# Shaping a minibinder against ribosomal protein bS6

Our target was bS6, a protein of the small ribosomal subunit, from Alphaproteobacteria. The site comprised one face of its beta sheet, an exposed strand edge and a neighbouring loop.

Target sequence: MSNYEHVIISRPDISSTQVEEMVKHLGEKLKPLGGKVVGTEYWGLKNLAYRIKKNRKAHYSMLQIEAPAAAIHEIERQHRINEDILRYMSIRVEEFPEGPSPIMAKREERRRRDESDRR

Starting minibinder, 83 residues: GPLSFRELIALGLEILGPSPPPPADEADLPPEVREAWEEFKKLVAVHRGADPAEITVGGAEIDPDDPEVKRAVEAFRALLEAR

The predicted pose of the binder on its target:
Amino acid sequence: MSNYEHVIISRPDISSTQVEEMVKHLGEKLKPLGGKVVGTEYWGLKNLAYRIKKNRKAHYSMLQIEAPAAAIHEIERQHRINEDILRYMSIRVEEFPEGPSPIMAKREERRRRDESDRR
Amino acid sequence: GPLSFRELIALGLEILGPSPPPPADEADLPPEVREAWEEFKKLVAVHRGADPAEITVGGAEIDPDDPEVKRAVEAFRALLEAR
Repeated sequence: MSNYEHVIISRPDISSTQVEEMVKHLGEKLKPLGGKVVGTEYWGLKNLAYRIKKNRKAHYSMLQIEAPAAAIHEIERQHRINEDILRYMSIRVEEFPEGPSPIMAKREERRRRDESDRR
Repeated sequence: GPLSFRELIALGLEILGPSPPPPADEADLPPEVREAWEEFKKLVAVHRGADPAEITVGGAEIDPDDPEVKRAVEAFRALLEAR
């Protein structure tokens, strides 16, 4: 049982709602494998420095997963055949950081500013 | 300013492509890509206390002969060295 930070990038032509559902479904796939998702972050739809499978943009998502190594290897295998997923990264870590990532902090700050401007 | 850890992860995943698996032949990557991978793994390991061997990237491969890929790798290496 170990801690993993897992980042995926996915096709731009699916919606952010579909990305959320994909991430939720991934959590459901992890349960019978002895794993669980303990946190998620959506990092947004970002421009790519070069085309990946003919795409110039991709959705970035991060999952914090507690799981045995075999469970991570299985979801990586499933990602390799999933046409919606362009790339993925897994990092085994000793502890998950507290609080939102810098990317999420920037998005939250922008959101607050927008709400303030509406007044 | 310095890259945040999450920005570093995002750029590595985006630019460097799949890591070679341990039996994967290192000779399949140009020296520029290999050096970028080595520096990237060192920085991630320092930030997370992780072993560089505990970092896996998979999915769509890069075309190392593509001029856009070459430019992206060169820019990323410069960014890593500016740290």

Every structure and binding effect here was computed, and none was measured.

At the outset, the binder's first helix laid Leu13 on the sheet and brought Glu14 and Ile15 to the loop around target Tyr50. Binder residues 54 to 60 ran along the target's strand edge, from Arg92 to Leu86. Each round altered the best design so far, which we'll call the parent.

## Round 1: R6L + E7R

R6L + E7R gave a far poorer predicted binder. In the first helix, Leu6 kept arginine's contacts with target Trp43 and Ile103 and added Ser101 and Pro102, while position 7 stayed off the target. Further along, binder Leu13 and Glu14 lost contacts with target Arg87, which may have outweighed the new packing.

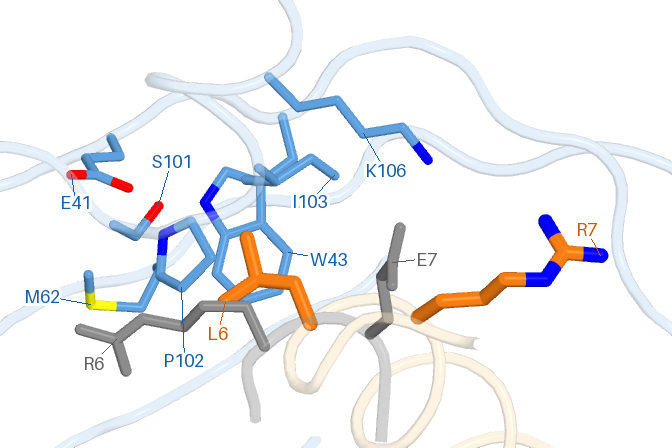
R6L + E7R near target Trp43 and Ile103, with old side chains gray, new ones orange and target residues blue. Each close-up shows one of several predicted models, with close polar atoms joined by dashes; the text counts only contacts that most of the models share.

## Round 2: I9V + E54D

With I9V + E54D, the modelled interaction got stronger, and this design became the parent. The smaller Val9, in the first helix, stayed on target Met89 and traded Ile91 for Val7, while binder Phe5 picked up Ile91. In the binder's loop, Asp54 preserved the salt bridge and backbone hydrogen bond to target Arg92. Shorter side chains of the same chemistry may have fitted more comfortably, though neither was tested alone.

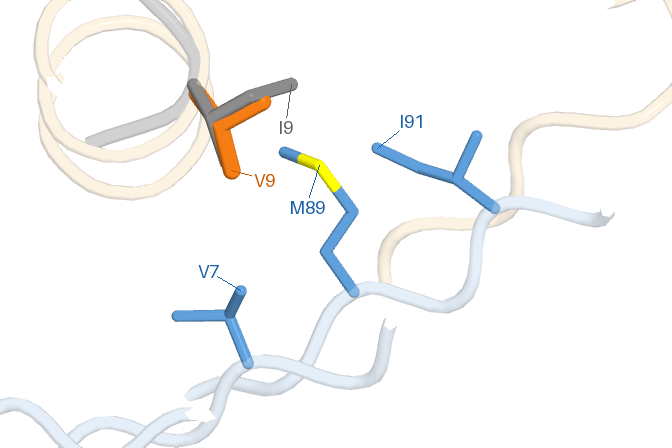
I9V beside target Val7, Met89 and Ile91.

## Round 3: E14N + V46E

E14N + V46E was predicted to boost binding, and both changes were carried forward. Like the glutamate, Asn14 touched target Leu48 and hydrogen-bonded to the Ala49 backbone, a job that needs no charge. Binder Ala10 gained a hydrogen bond to target Tyr60, and binder Ile15 settled against Ala49, though some sheet packing was lost. Position 46 made no lasting contact either way, so a better fit at the loop seemed the likelier cause.

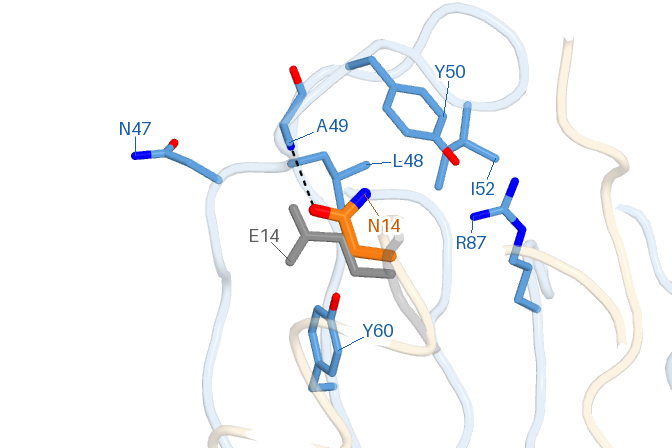
E14N among target Leu48, Ala49, Tyr50 and Arg87.

## Round 4: N14D + I15V

N14D + I15V left predicted binding about the same, so the parent stayed. Asp14 kept asparagine's hydrogen bonds, while Val15 lost its packing against target Ala49 but still bonded to Tyr50 through its backbone. The loop apparently tolerated another short polar residue followed by another beta-branched one.

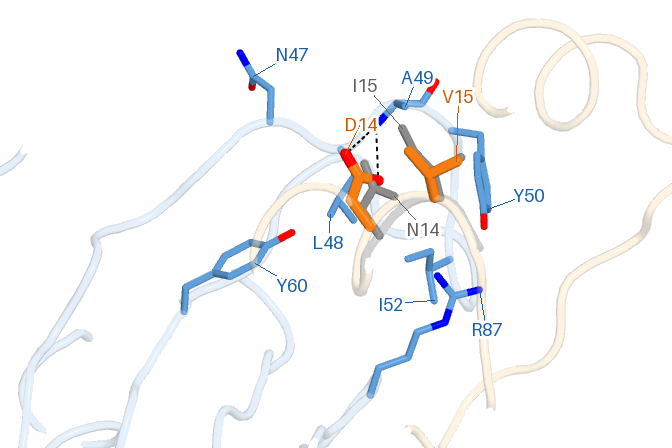
N14D + I15V beside target Leu48, Ala49 and Tyr50.

## Round 5: P20V + A45E

P20V + A45E made the modelled interaction much weaker. Neither loop position 20 nor helix position 45 held onto the target, before or after. Binder Asn14 lost its backbone bond to target Arg87, but the contacts offered no direct explanation.

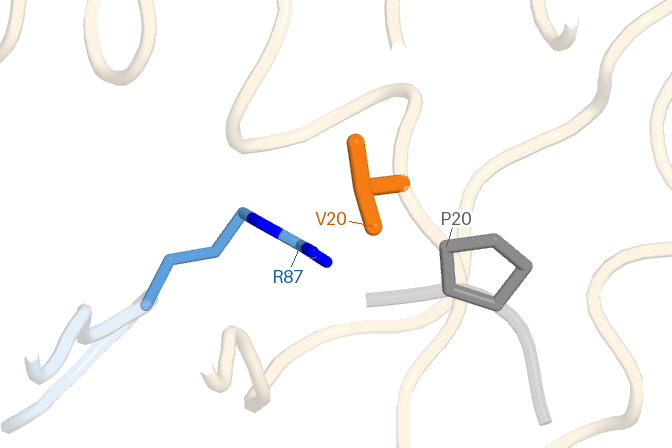
P20V and target Arg87, with the old binder laid onto the new pose.

## Round 6: A10G + I15E

A10G + I15E was predicted to diminish binding sharply. Binder Ala10 had packed and hydrogen-bonded with target Tyr60, and binder Ile15 had engaged target Ala49 and Tyr50; their replacements only grazed those partners. Glycine tends to loosen a helix, and glutamate is a poor substitute in nonpolar packing, so either could have contributed.

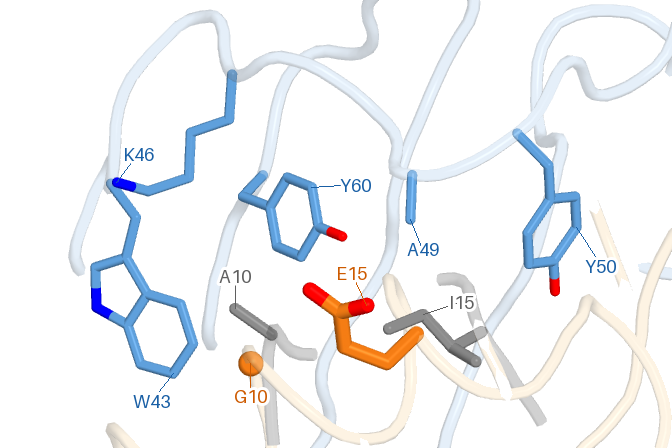
A10G + I15E near target Ala49, Tyr50 and Tyr60.

## Round 7: L13P + I15F

L13P + I15F produced a much poorer predicted binder. Leu13 had nestled among target Val7, Ile9, Arg87, Tyr88 and Met89, whereas proline reached only Ile9. Binder Phe15 merely brushed target Tyr50. Proline probably both vacated a central hydrophobic patch and distorted the helix, though the bulky phenylalanine may have shared the blame.

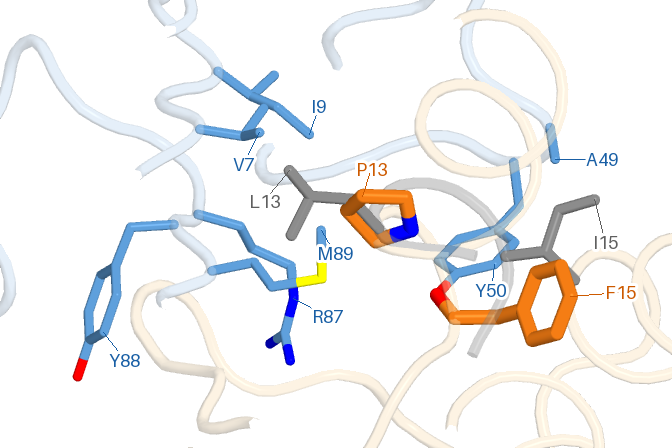
L13P + I15F with target Val7, Ile9, Tyr50 and Met89.

## Round 8: N14V + T56I

After N14V + T56I, the modelled interaction was far weaker. Val14 touched target Leu48 and Ile52, but its side chain could not hydrogen-bond to the Ala49 backbone. On the binder's strand, Ile56 retained the backbone pairing with target Ser90. That made the missing polar group at 14 a plausible cause.

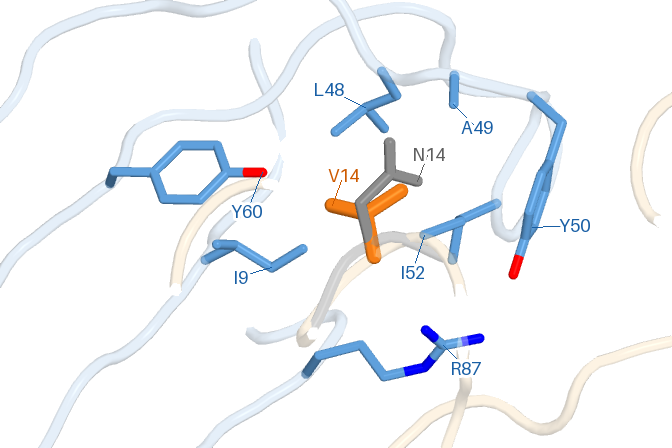
N14V beside target Leu48, Ala49 and Ile52.

## Round 9: I15L + I62Q

I15L + I62Q greatly diminished predicted binding. Leu15 still touched target Ala49 but lost the backbone bond to Tyr50, while Gln62, in a binder loop, gained packing against target Tyr50 and Ile52. Binder Ala10 and Leu13 also shed contacts, suggesting that the first helix sat less well.

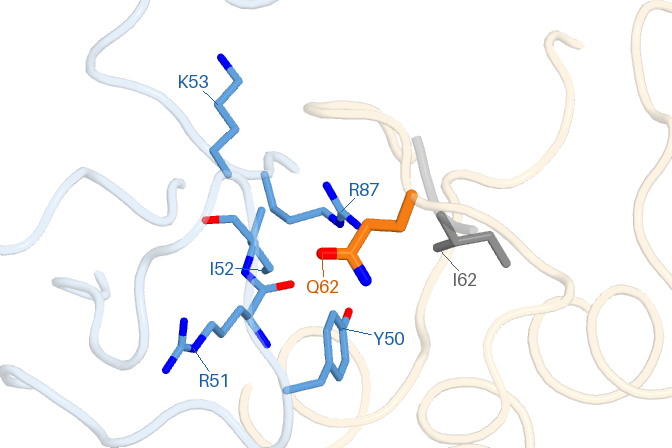
I62Q near target Tyr50, Ile52 and Arg87.

## Round 10: I55N + G59N

I55N + G59N yielded a far poorer predicted binder, with no reliable placement on the target. In the parent, Ile55 had covered target Met89 and Ile91, and Gly59 had skimmed Leu86 to Tyr88 of the target. Asparagine may have been too polar for the first spot or too large for the second.

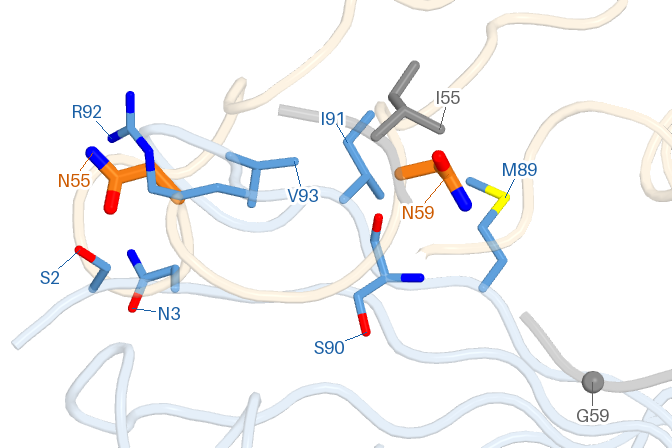
I55N + G59N laid onto the parent's pose, near target Met89 and Ile91.

## Round 11: A10E + N14F

A10E + N14F weakened the modelled interaction greatly. The binder shifted, with Phe14 leaving target Leu48 and Ala49 for Ile9, Tyr88 and Met89, where binder Leu13 had packed. Leu13 lost target Val7 and Ile9. A new salt bridge from Glu10 to target Lys46 apparently could not repay that rearrangement.

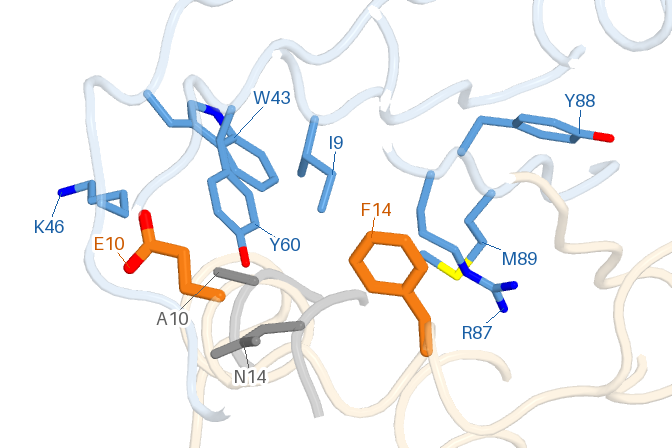
A10E + N14F near target Lys46, Tyr60 and Met89, with the old binder laid onto the new pose.

## Round 12: R6M + E61Y

R6M + E61Y was predicted to diminish binding substantially. Met6 stayed on target Trp43 and added Ile103, but Tyr61 lost the backbone bond that Glu61 had made to target Arg87. As in round 1, extra nonpolar contact at 6 came with binder Leu13 losing its packing against Arg87, perhaps a costly exchange.

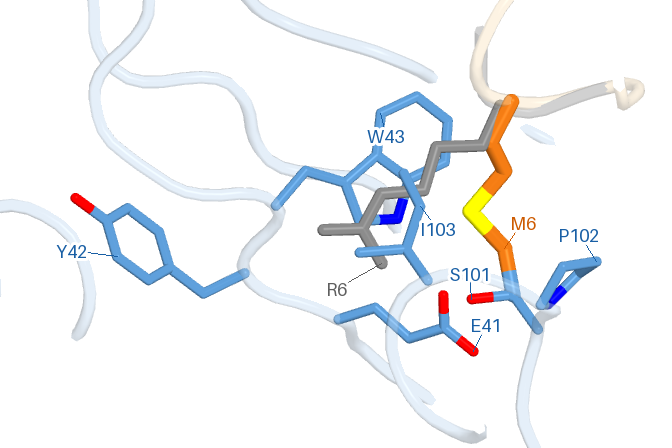
R6M beside target Trp43 and Ile103.

## Round 13: N14I + T56V

N14I + T56V made a much poorer predicted binder. Ile14 gave up asparagine's hydrogen bonds to target Ala49, Tyr50 and Arg87 and touched Met89 instead. Val56 still paired with target Ser90. This echoed round 8 in suggesting a need for polarity at 14, although both rounds also removed binder Thr56.

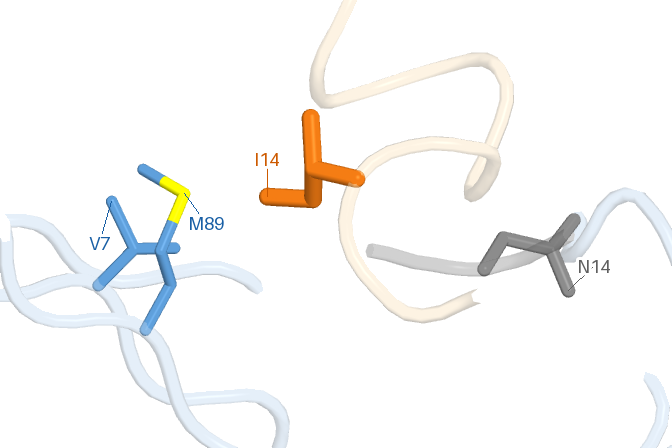
N14I near target Val7 and Met89, with the old binder laid onto the new pose.

## Round 14: F5E + G58W

With F5E + G58W, the modelled interaction became far weaker. Binder Phe5 had rested against target Glu5; its replacement lost that contact, possibly through charge repulsion. Trp58 kept the backbone bond to target Tyr88 and added packing that reached Arg80 and Ile85. However, the binder shifted and its Val9 and Ile15 lost contacts, perhaps the price of accommodating the ring.

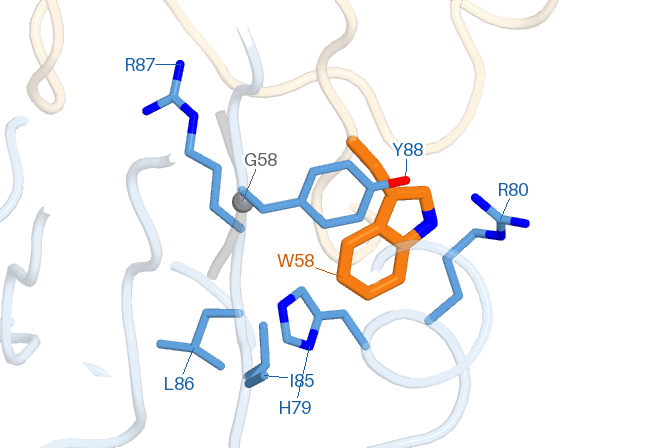
G58W near target Arg80, Ile85 and Tyr88, with the old binder laid onto the new pose.

## Round 15: I62L + E68L

I62L + E68L left the modelled interaction essentially unchanged, and the parent was kept. Position 62 remained at the fringe of target Tyr50 and Arg87. In the binder's fourth helix, Leu68 gave up the salt bridge to target Arg56, suggesting that this pairing contributed little.

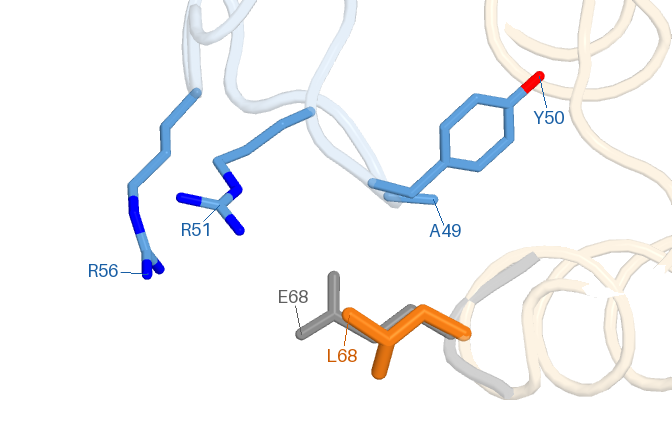
E68L near target Tyr50 and Arg56.

## Round 16: D54Y + G58M

D54Y + G58M sharply diminished predicted binding, and no trustworthy complex emerged. Tyrosine removed the charge that had paired with target Arg92, while methionine added bulk where glycine had bonded to target Tyr88. Either might have disrupted the strand pairing.

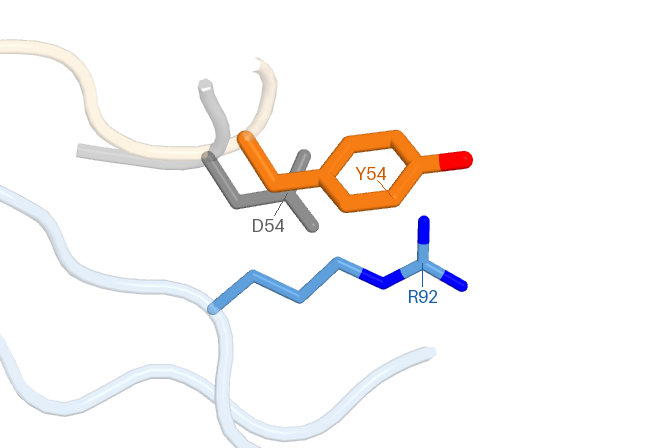
D54Y with target Arg92.

## Round 17: V9I + I62E

V9I + I62E gave a poorer predicted binder. Ile9 exchanged target Trp43 for Ile91, which binder Arg48 and Ala50 no longer touched. Glu62 gained packing against target Tyr50 and a salt bridge to Arg87, without net benefit. Together with round 2, this hinted that valine suited position 9 better, though neither round isolated it.

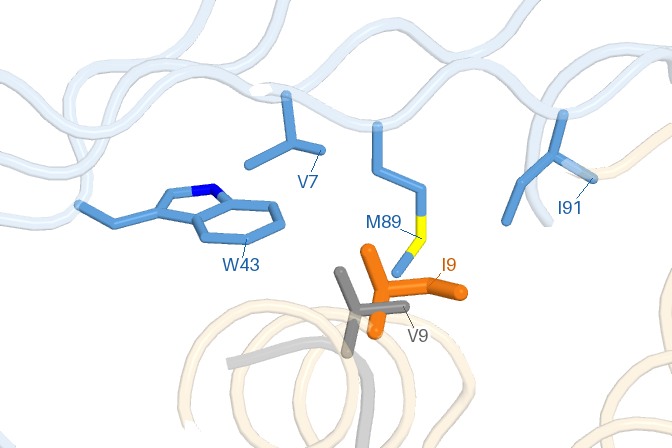
V9I among target Val7, Trp43, Met89 and Ile91.

## Round 18: G59M + V69Y

G59M + V69Y left the modelled interaction much weaker. Local contacts explained little: Met59 still only skimmed the target's strand edge, and Tyr69, like valine, leaned on target Tyr50. Elsewhere, backbone bonds to target Tyr50 and Arg87 passed from binder Asn14 to Leu16, so the added bulk may have nudged the first helix.

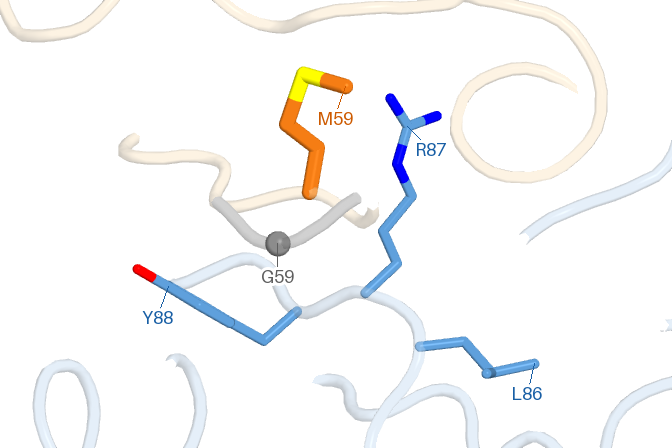
G59M beside target Leu86, Arg87 and Tyr88.

## Round 19: A50L + G58Y

A50L + G58Y was a far poorer predicted binder, whose position on the target was uncertain. Binder Ala50 had touched target Ile91, and Gly58 had paired with target Tyr88. Crowding was a reasonable guess, since every large residue tried at 58 accompanied a steep drop, always alongside another change.

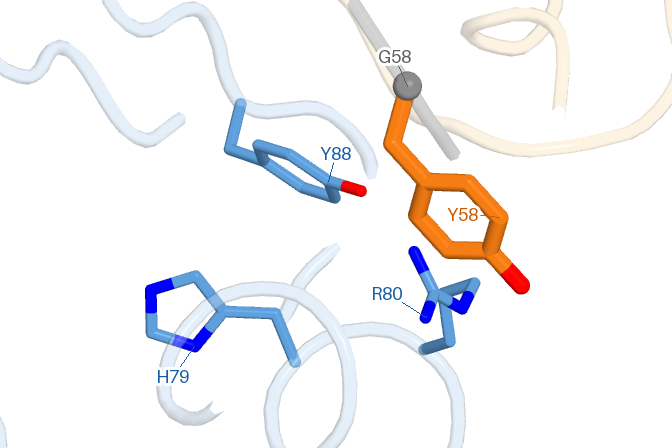
G58Y near target His79, Arg80 and Tyr88.

## The resulting design

The best design came from round 3 and carried I9V + E14N + V46E + E54D. It was a far better predicted binder than the starting design, with a confidently modelled interface.

Final sequence: GPLSFRELVALGLNILGPSPPPPADEADLPPEVREAWEEFKKLVAEHRGADPADITVGGAEIDPDDPEVKRAVEAFRALLEAR

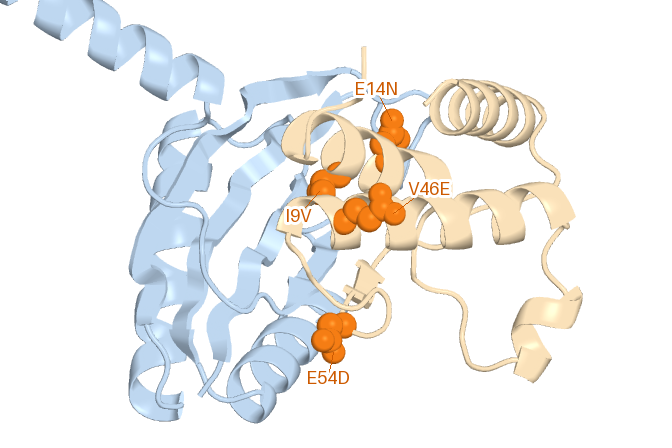
The final complex, with the target pale blue, the binder pale orange and side chains that differ from the start as orange spheres.

## What this target wants from a binder

So what did the predictions favor? Because changes came in pairs, each preference remained an inference. On the binder's first helix, they favored compact nonpolar residues: Val9 and Leu13 over target Val7 and Met89, and Ala10 against target Tyr60. At the target's loop, they favored a short polar residue at binder position 14, asparagine or aspartate, bonding to the target's Ala49 backbone, followed by isoleucine or valine at 15.

Along the strand edge, they favored intact backbone pairing, an acidic residue at binder position 54 facing target Arg92, a hydrophobic one at 55 over target Met89 and Ile91, and glycines at 58 and 59. The salt bridge from binder Glu68 appeared dispensable.

The predictions argued against proline or glycine in the contacting stretch at binder positions 10 and 13, hydrophobic residues at 6 or 14, and bulk at 58 or 59. New peripheral contacts repeatedly failed to help when the first helix lost part of its hold around target Tyr50 and Arg87.